# Shaping an antibody interface against a Microviridae nonstructural protein

The target is a nonstructural protein from an unclassified member of the Microviridae, possibly a single domain of it.

Target sequence: MLKAFSIFDNQTNVFHQPFFVEHHQVALRYFVSLCRDEKSDICKFPAAFNLFELGSFDEQSGEFLALEQKVNHGFASAYINQEK

The binder is an antibody Fv with a heavy chain (HC) and a light chain (LC).

Starting design: VH: QVQLVQSGAEVKKPGASVKVSCKASGYTSNLFFIHWVRQAPGQGLEWMGTIFMVTGVTNYAQKFQGRVSMTRDTSTSTVYMELSSLRYEDTAVYYCARSDLDVDLDPSAPYSLPLEYWGQGTLVTVSS VL: QSVLTQPASVSGSPGQSITISCTGTSSDVGRYNGVSWYQQHPGKAPKLMIYEVSKLASGVSSRFSGSKSGNTASLTISGLQAEDEADYYCFSLATDDRYVFGGGTKLTVL

Computed backbone of the complex, before any changes:
Amino acid sequence: MLKAFSIFDNQTNVFHQPFFVEHHQVALRYFVSLCRDEKSDICKFPAAFNLFELGSFDEQSGEFLALEQKVNHGFASAYINQEK
Amino acid sequence: QVQLVQSGAEVKKPGASVKVSCKASGYTSNLFFIHWVRQAPGQGLEWMGTIFMVTGVTNYAQKFQGRVSMTRDTSTSTVYMELSSLRYEDTAVYYCARSDLDVDLDPSAPYSLPLEYWGQGTLVTVSS
Amino acid sequence: QSVLTQPASVSGSPGQSITISCTGTSSDVGRYNGVSWYQQHPGKAPKLMIYEVSKLASGVSSRFSGSKSGNTASLTISGLQAEDEADYYCFSLATDDRYVFGGGTKLTVL
């Protein structure tokens, strides 16, 4: 079962194209890499972008399962080194 | 250097709750997980769950779902594990351990992040 | 199975090589390159020895090595020494965003 994630753009008020990963760690590493990519809008405007977990995709049945409530994994600003 | 210092030993009665603290120091970012691992006398290591320091998002072992609660306080760099409805078989040493989110790994491949740093352990004894 | 399978005990003489197996499934050990190994002496916290299947942790002797084939990871200790006598645990990520330890192996050096 794959986990579905998307980045919400608070500037345009829309979700980015969703992406699918085998574990939430992969989504977290990807989001951090965007936070560190100087060319990305996520890095430029870290308070404007949230990572959300949306649901799952069953590779055997082809079914999407949406979460009743999306899990907010925080704004990009929380992932940029702000502690210390 | 990274250090994890846990609260002292506890004696509890069956049905009570216990809250063990783990204070982290010697780090420069919150890109890490704190895991809780317990070991009953003469037994092996048992993974209980994890909390991500950045967001406080938790993931619990199914065995403990509904009895365990993990929280963090970023202002004091402290993580807490609370285990409720204690039973005699919950008598164990409880460890906190840290794993770092390694962003240099291939983001398409999940890895078991190693438990690089360990607290000293907290003995919790459940007795009447 | 919520526990990775390790032999309960292994033994060897000083100078010999020994191997400890860790068998999981295609949903944990067989799926990821993240198996790690921990050494635990009596009364002490575990110590990381090997991570990412085969990488030595900082300060760990090159006498320790790790490998994986299919659903089985292996820890090999060459040039066995008395100080190697301890309990050894493998640890893996599982597909359900959970983690799992092996049952542990007591290594005795005779």

Numbering is sequential along each chain, and residues without an HC or LC label belong to the target. All structures and binding effects here are calculated, not measured.

The starting design sits across a target helix. HC F33, F52 and L101 surround L28, while HC L31 and V103 meet V32 and the HC A109 backbone hydrogen-bonds to R29. HC F52, V54 and T55 gather at Y79 on a second helix. LC R31 and D97 form salt bridges with E22 and K3, respectively. Each new design is built from, and compared with, the best so far: the incumbent.

## 1. HC S29G

With HC S29G, predicted binding is unchanged. The serine in CDR-H1 has no steady partner, and glycine only grazes Q82, so the small hydroxyl side chain appears dispensable.

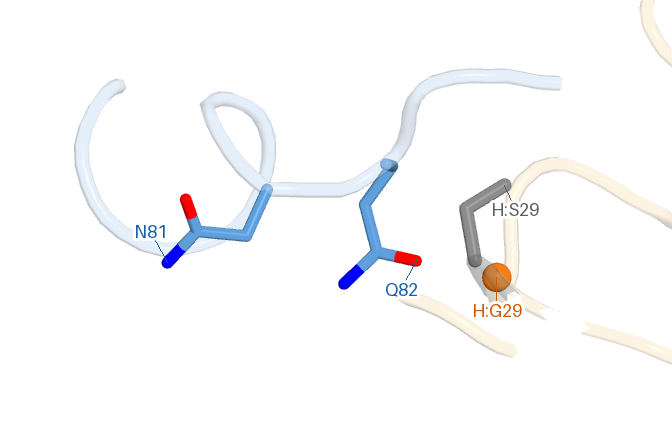
HC S29G near target N81 and Q82, with the old side chain gray, the new one orange and target residues blue. Each close-up shows one of several predicted models, with close polar atoms joined by dashes; the text goes by what most predictions agree on, which may be fewer bonds.

## 2. HC P107Y, HC P110W and LC D96S

Combining HC P107Y, HC P110W and LC D96S leaves the prediction about level. In CDR-H3, tryptophan exchanges proline's contacts with E22 and V26 for V26, R29 and Y30, adding a backbone hydrogen bond to R29. HC Y107 loses proline's faint contacts, and LC 96 has no steady partner either way. The large ring fits, without evident benefit.

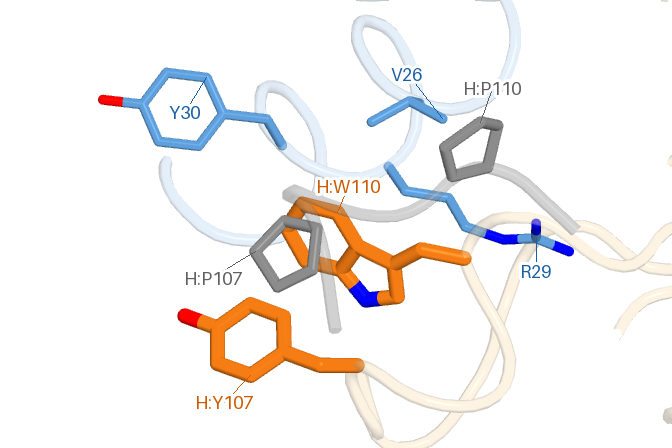
HC P110W and P107Y beside target V26, R29 and Y30, with the old binder laid onto the new pose.

## 3. HC Y27G and N30Y

The calculation is indifferent to HC Y27G with N30Y. Glycine largely gives up K84, but the new tyrosine reaches K84 and Q82, whereas asparagine had no steady contact. Its backbone also hydrogen-bonds to that of Q82. One ring may simply substitute for the other.

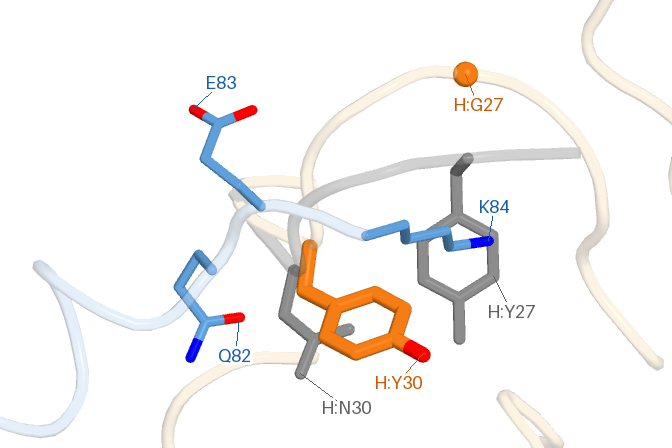
HC N30Y and Y27G with target Q82, E83 and K84.

## 4. HC L101Y and LC L93N

HC L101Y plus LC L93N gives a large predicted loss. The leucines originally rest against L28 and R29 (HC) and H23 (LC), but the variant cannot be placed reliably. Crowding by tyrosine or loss of the nonpolar LC contact could be responsible.

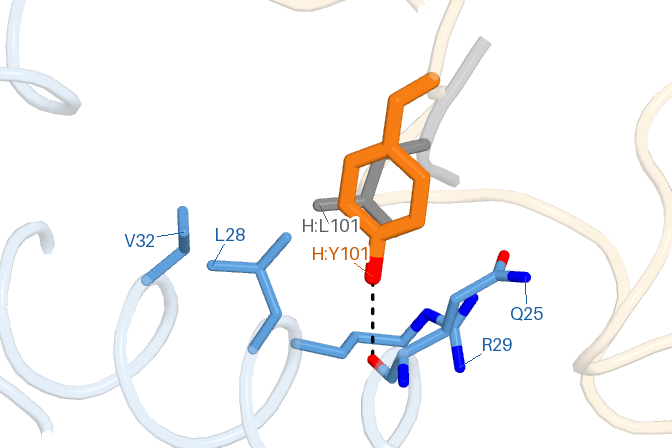
HC L101Y with target Q25, L28, R29 and V32.

## 5. HC L31I and P107G

Predicted binding holds steady with HC L31I and P107G. Isoleucine keeps leucine's contact with V32 and adds Y79, suggesting that either aliphatic shape suits this spot. Glycine loses proline's light touch on V26 and R29, and the hydrogen bond from HC A109 to R29 disappears.

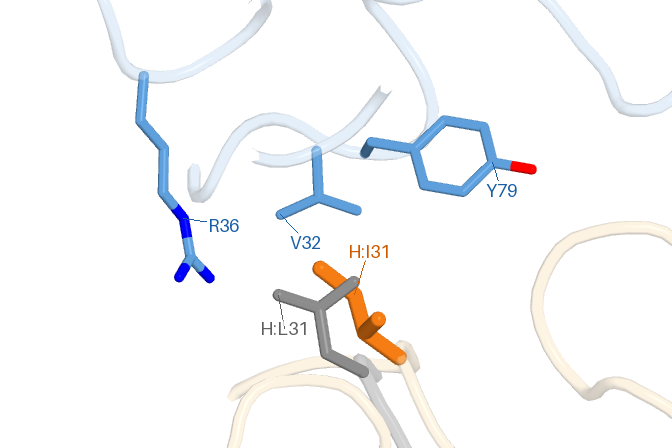
HC L31I with target V32, R36 and Y79.

## 6. HC L101H and P110Y

HC L101H with P110Y is strongly disfavored by the calculation. No trustworthy pose emerges, so the new contacts are unknown. Since HC 110 accepted tryptophan earlier, suspicion falls on HC 101: both designs that put a polar ring there, beside hydrophobic L28, fare badly. Neither tests that replacement alone.

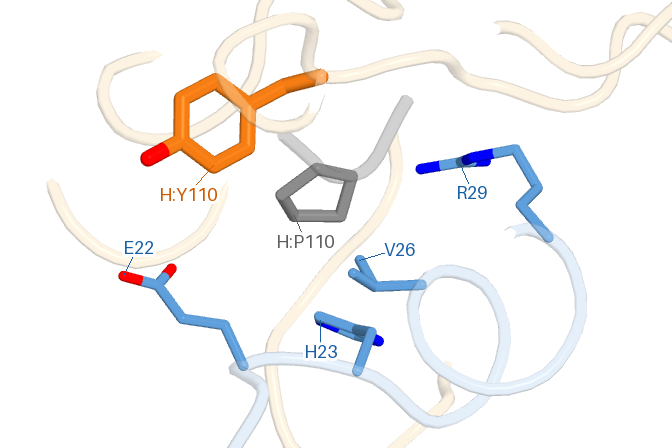
HC P110Y near target E22, H23, V26 and R29, with the variant laid onto the earlier design's pose.

## 7. HC N30H and LC L93F

HC N30H and LC L93F bring no clear predicted change. Histidine gives an idle position a contact with Y79 and a hydrogen bond to the A78 backbone, while phenylalanine meets H23 as leucine did. A new hydrogen bond need not pay, perhaps because its partners must first give up water.

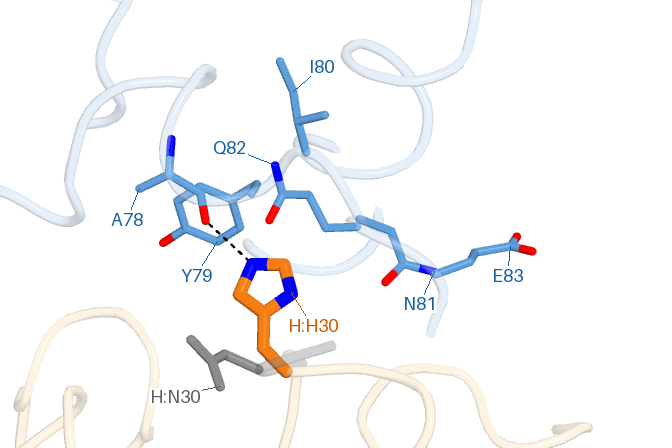
HC N30H alongside target residues A78 through E83.

## 8. HC F52Y

With HC F52Y alone, predicted binding is reduced. Both rings lie against L28 and Y79 from CDR-H2, so the contacts do not explain the loss. Plausibly, the added hydroxyl is poorly accommodated in this largely nonpolar patch.

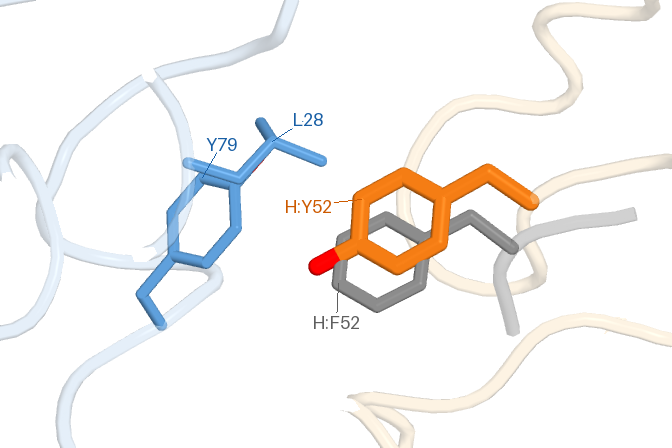
HC F52Y with target L28 and Y79.

## 9. HC D106Y, HC A109V and LC R31H

For HC D106Y, HC A109V and LC R31H, the predicted result is a tie. HC 106 still only brushes R29, and valine keeps the hydrogen bond to R29, which uses the backbone. Histidine forfeits the E22 salt bridge, although a new hydrogen bond from LC Y32 to the E22 backbone may compensate.

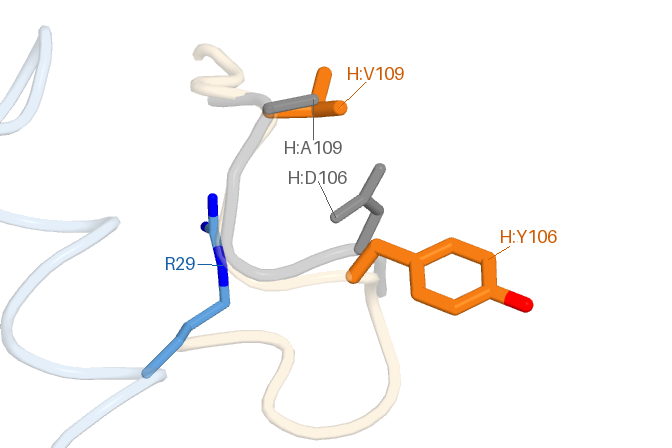
HC A109V and D106Y around target R29.

## 10. LC Y99E

LC Y99E yields a predicted gain and becomes the incumbent. Tyrosine in CDR-L3 only skims Q25, glutamate has no steady partner, and LC D97 loses packing against K3 and H23. The gain belongs to this replacement, but the contacts do not account for it.

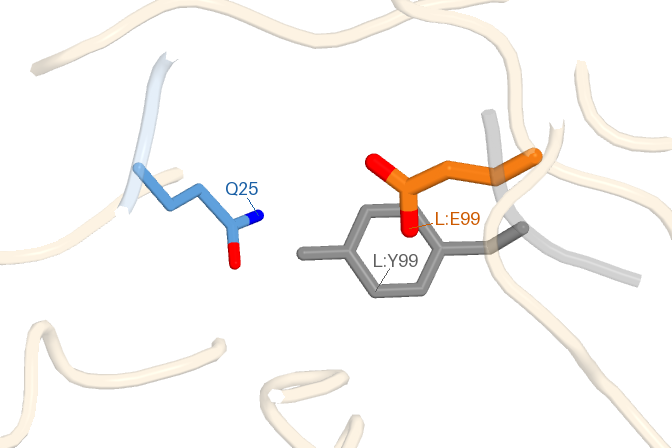
LC Y99E near target Q25.

## 11. HC V54L and L105R

Predicted binding is improved by HC V54L with L105R, and both carry forward. Leucine retains valine's contacts with A78 and Y79 and extends to Q82. Arginine replaces an unengaged leucine and comes near R29, a pairing of like charges that would normally repel. Elsewhere, HC V103 reaches R36 and HC F52 leaves Y79. The longer reach at HC 54 is an appealing explanation, but the replacements are not separated.

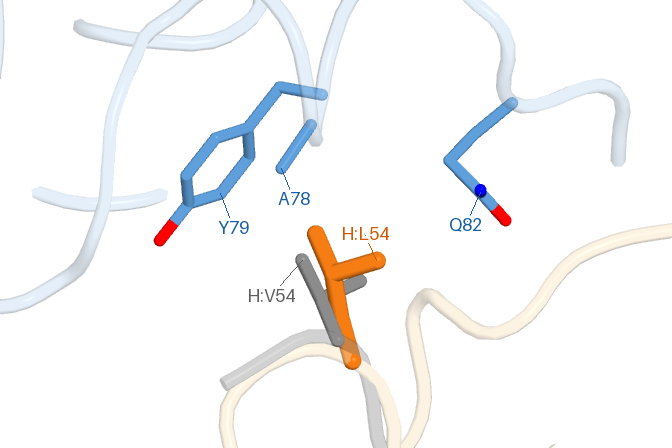
HC V54L with target A78, Y79 and Q82.

## 12. HC L31Y, F52V and R105Q

A large predicted loss follows HC L31Y, F52V and R105Q. Tyrosine keeps leucine's contacts with Y79 and Q82 and hydrogen-bonds to the Y79 backbone, while glutamine removes the like-charge pairing with R29. Valine, however, hardly reaches L28, which phenylalanine covered. Lost hydrophobic packing is a likely contributor, though any of the three could matter.

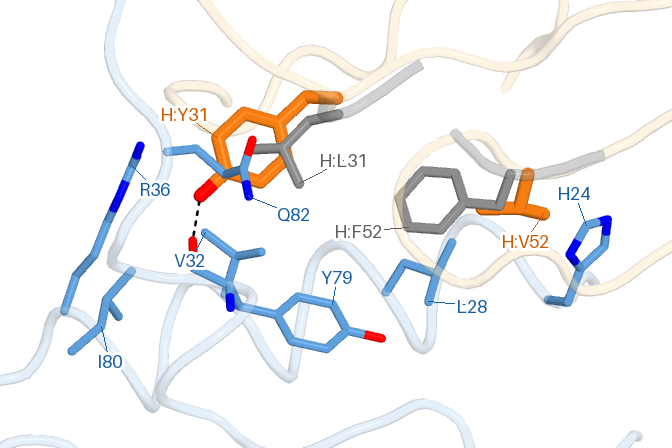
HC L31Y and F52V with target residues including L28, Y79 and Q82.

## 13. HC V103T, S108T and P110E

The calculation favors HC V103T, S108T and P110E, which together make the new incumbent. Threonine resembles valine in shape, so HC 103 keeps V32 while gaining a hydrogen bond to R36, although HC D104 loses its salt bridge there. HC 108 stays unengaged, and HC 110 still only grazes R29. Threonine's mixed chemistry may help, as may glutamate's charge near arginine; neither is isolated.

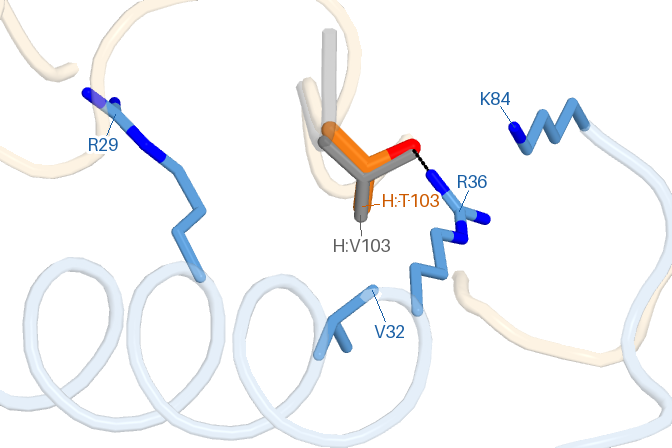
HC V103T with target R29, V32, R36 and K84.

## 14. HC Y111Q and L113N

HC Y111Q with L113N produces a predicted loss. Glutamine meets H23 and V26, whereas tyrosine only brushed Q25 and R29, and asparagine swaps leucine's packing against Q25 for a hydrogen bond. HC L31 also loses V32, and HC P107 loses R29. The larger, less polar originals may support CDR-H3 better.

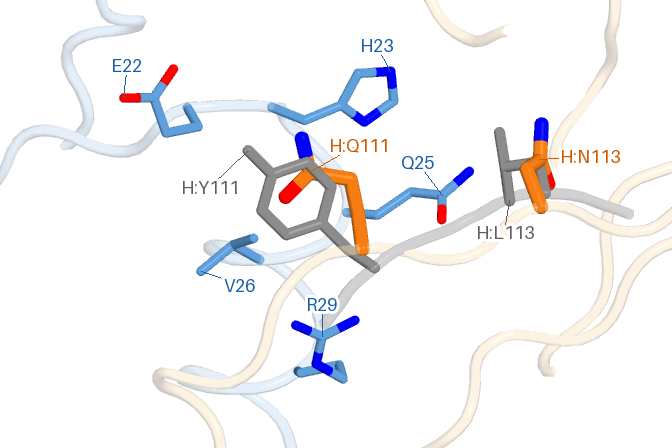
HC Y111Q and L113N with target E22, H23, Q25, V26 and R29.

## 15. HC S29L and R105S

Under HC S29L and R105S, predicted binding is sharply reduced. Leucine touches Q82, as the incumbent's serine does, and HC S105 loses arginine's marginal contact with R29. Contacts from HC L31 to V32, HC T55 to Y79 and HC L101 to Q25 also vanish. The cause is unclear, but both designs that remove HC R105 suffer, so it may matter more than its contacts suggest.

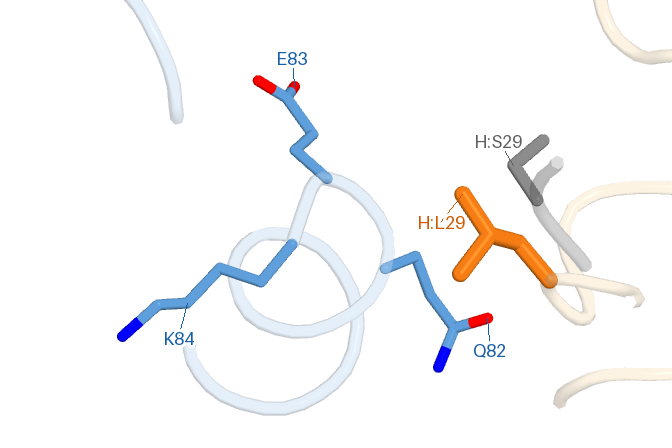
HC S29L with target Q82, E83 and K84.

## The final incumbent

Design 13 is the best overall, with a confidently modelled interface and predicted binding far better than the start. It carries LC Y99E and HC V54L, V103T, L105R, S108T and P110E.

Final design: VH: QVQLVQSGAEVKKPGASVKVSCKASGYTSNLFFIHWVRQAPGQGLEWMGTIFMLTGVTNYAQKFQGRVSMTRDTSTSTVYMELSSLRYEDTAVYYCARSDLDTDRDPTAEYSLPLEYWGQGTLVTVSS VL: QSVLTQPASVSGSPGQSITISCTGTSSDVGRYNGVSWYQQHPGKAPKLMIYEVSKLASGVSSRFSGSKSGNTASLTISGLQAEDEADYYCFSLATDDREVFGGGTKLTVL

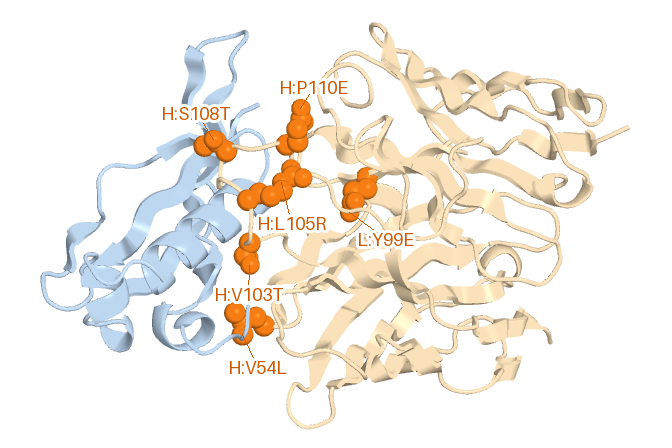
The whole final complex, with the target pale blue, the binder pale orange and side chains that differ from the start as orange spheres.

## What this target wants

The predictions favor nonpolar cover for L28, supplied by HC F33, F52 and L101, and aliphatic side chains at HC 31 and 54 near V32 and Y79. Phenylalanine beats tyrosine at HC 52, and designs with valine there or polar rings at HC 101 are heavily disfavored.

Around that center, the favored design has threonine at HC 103 bridging V32 and R36, a backbone hydrogen bond from HC 109 to R29, and LC R31 and D97 paired with E22 and K3. Glutamate is preferred to tyrosine at LC 99. On evidence from combined replacements, the predictions also favor keeping HC R105, Y111 and L113, and avoiding trades of nonpolar packing for extra hydrogen bonds.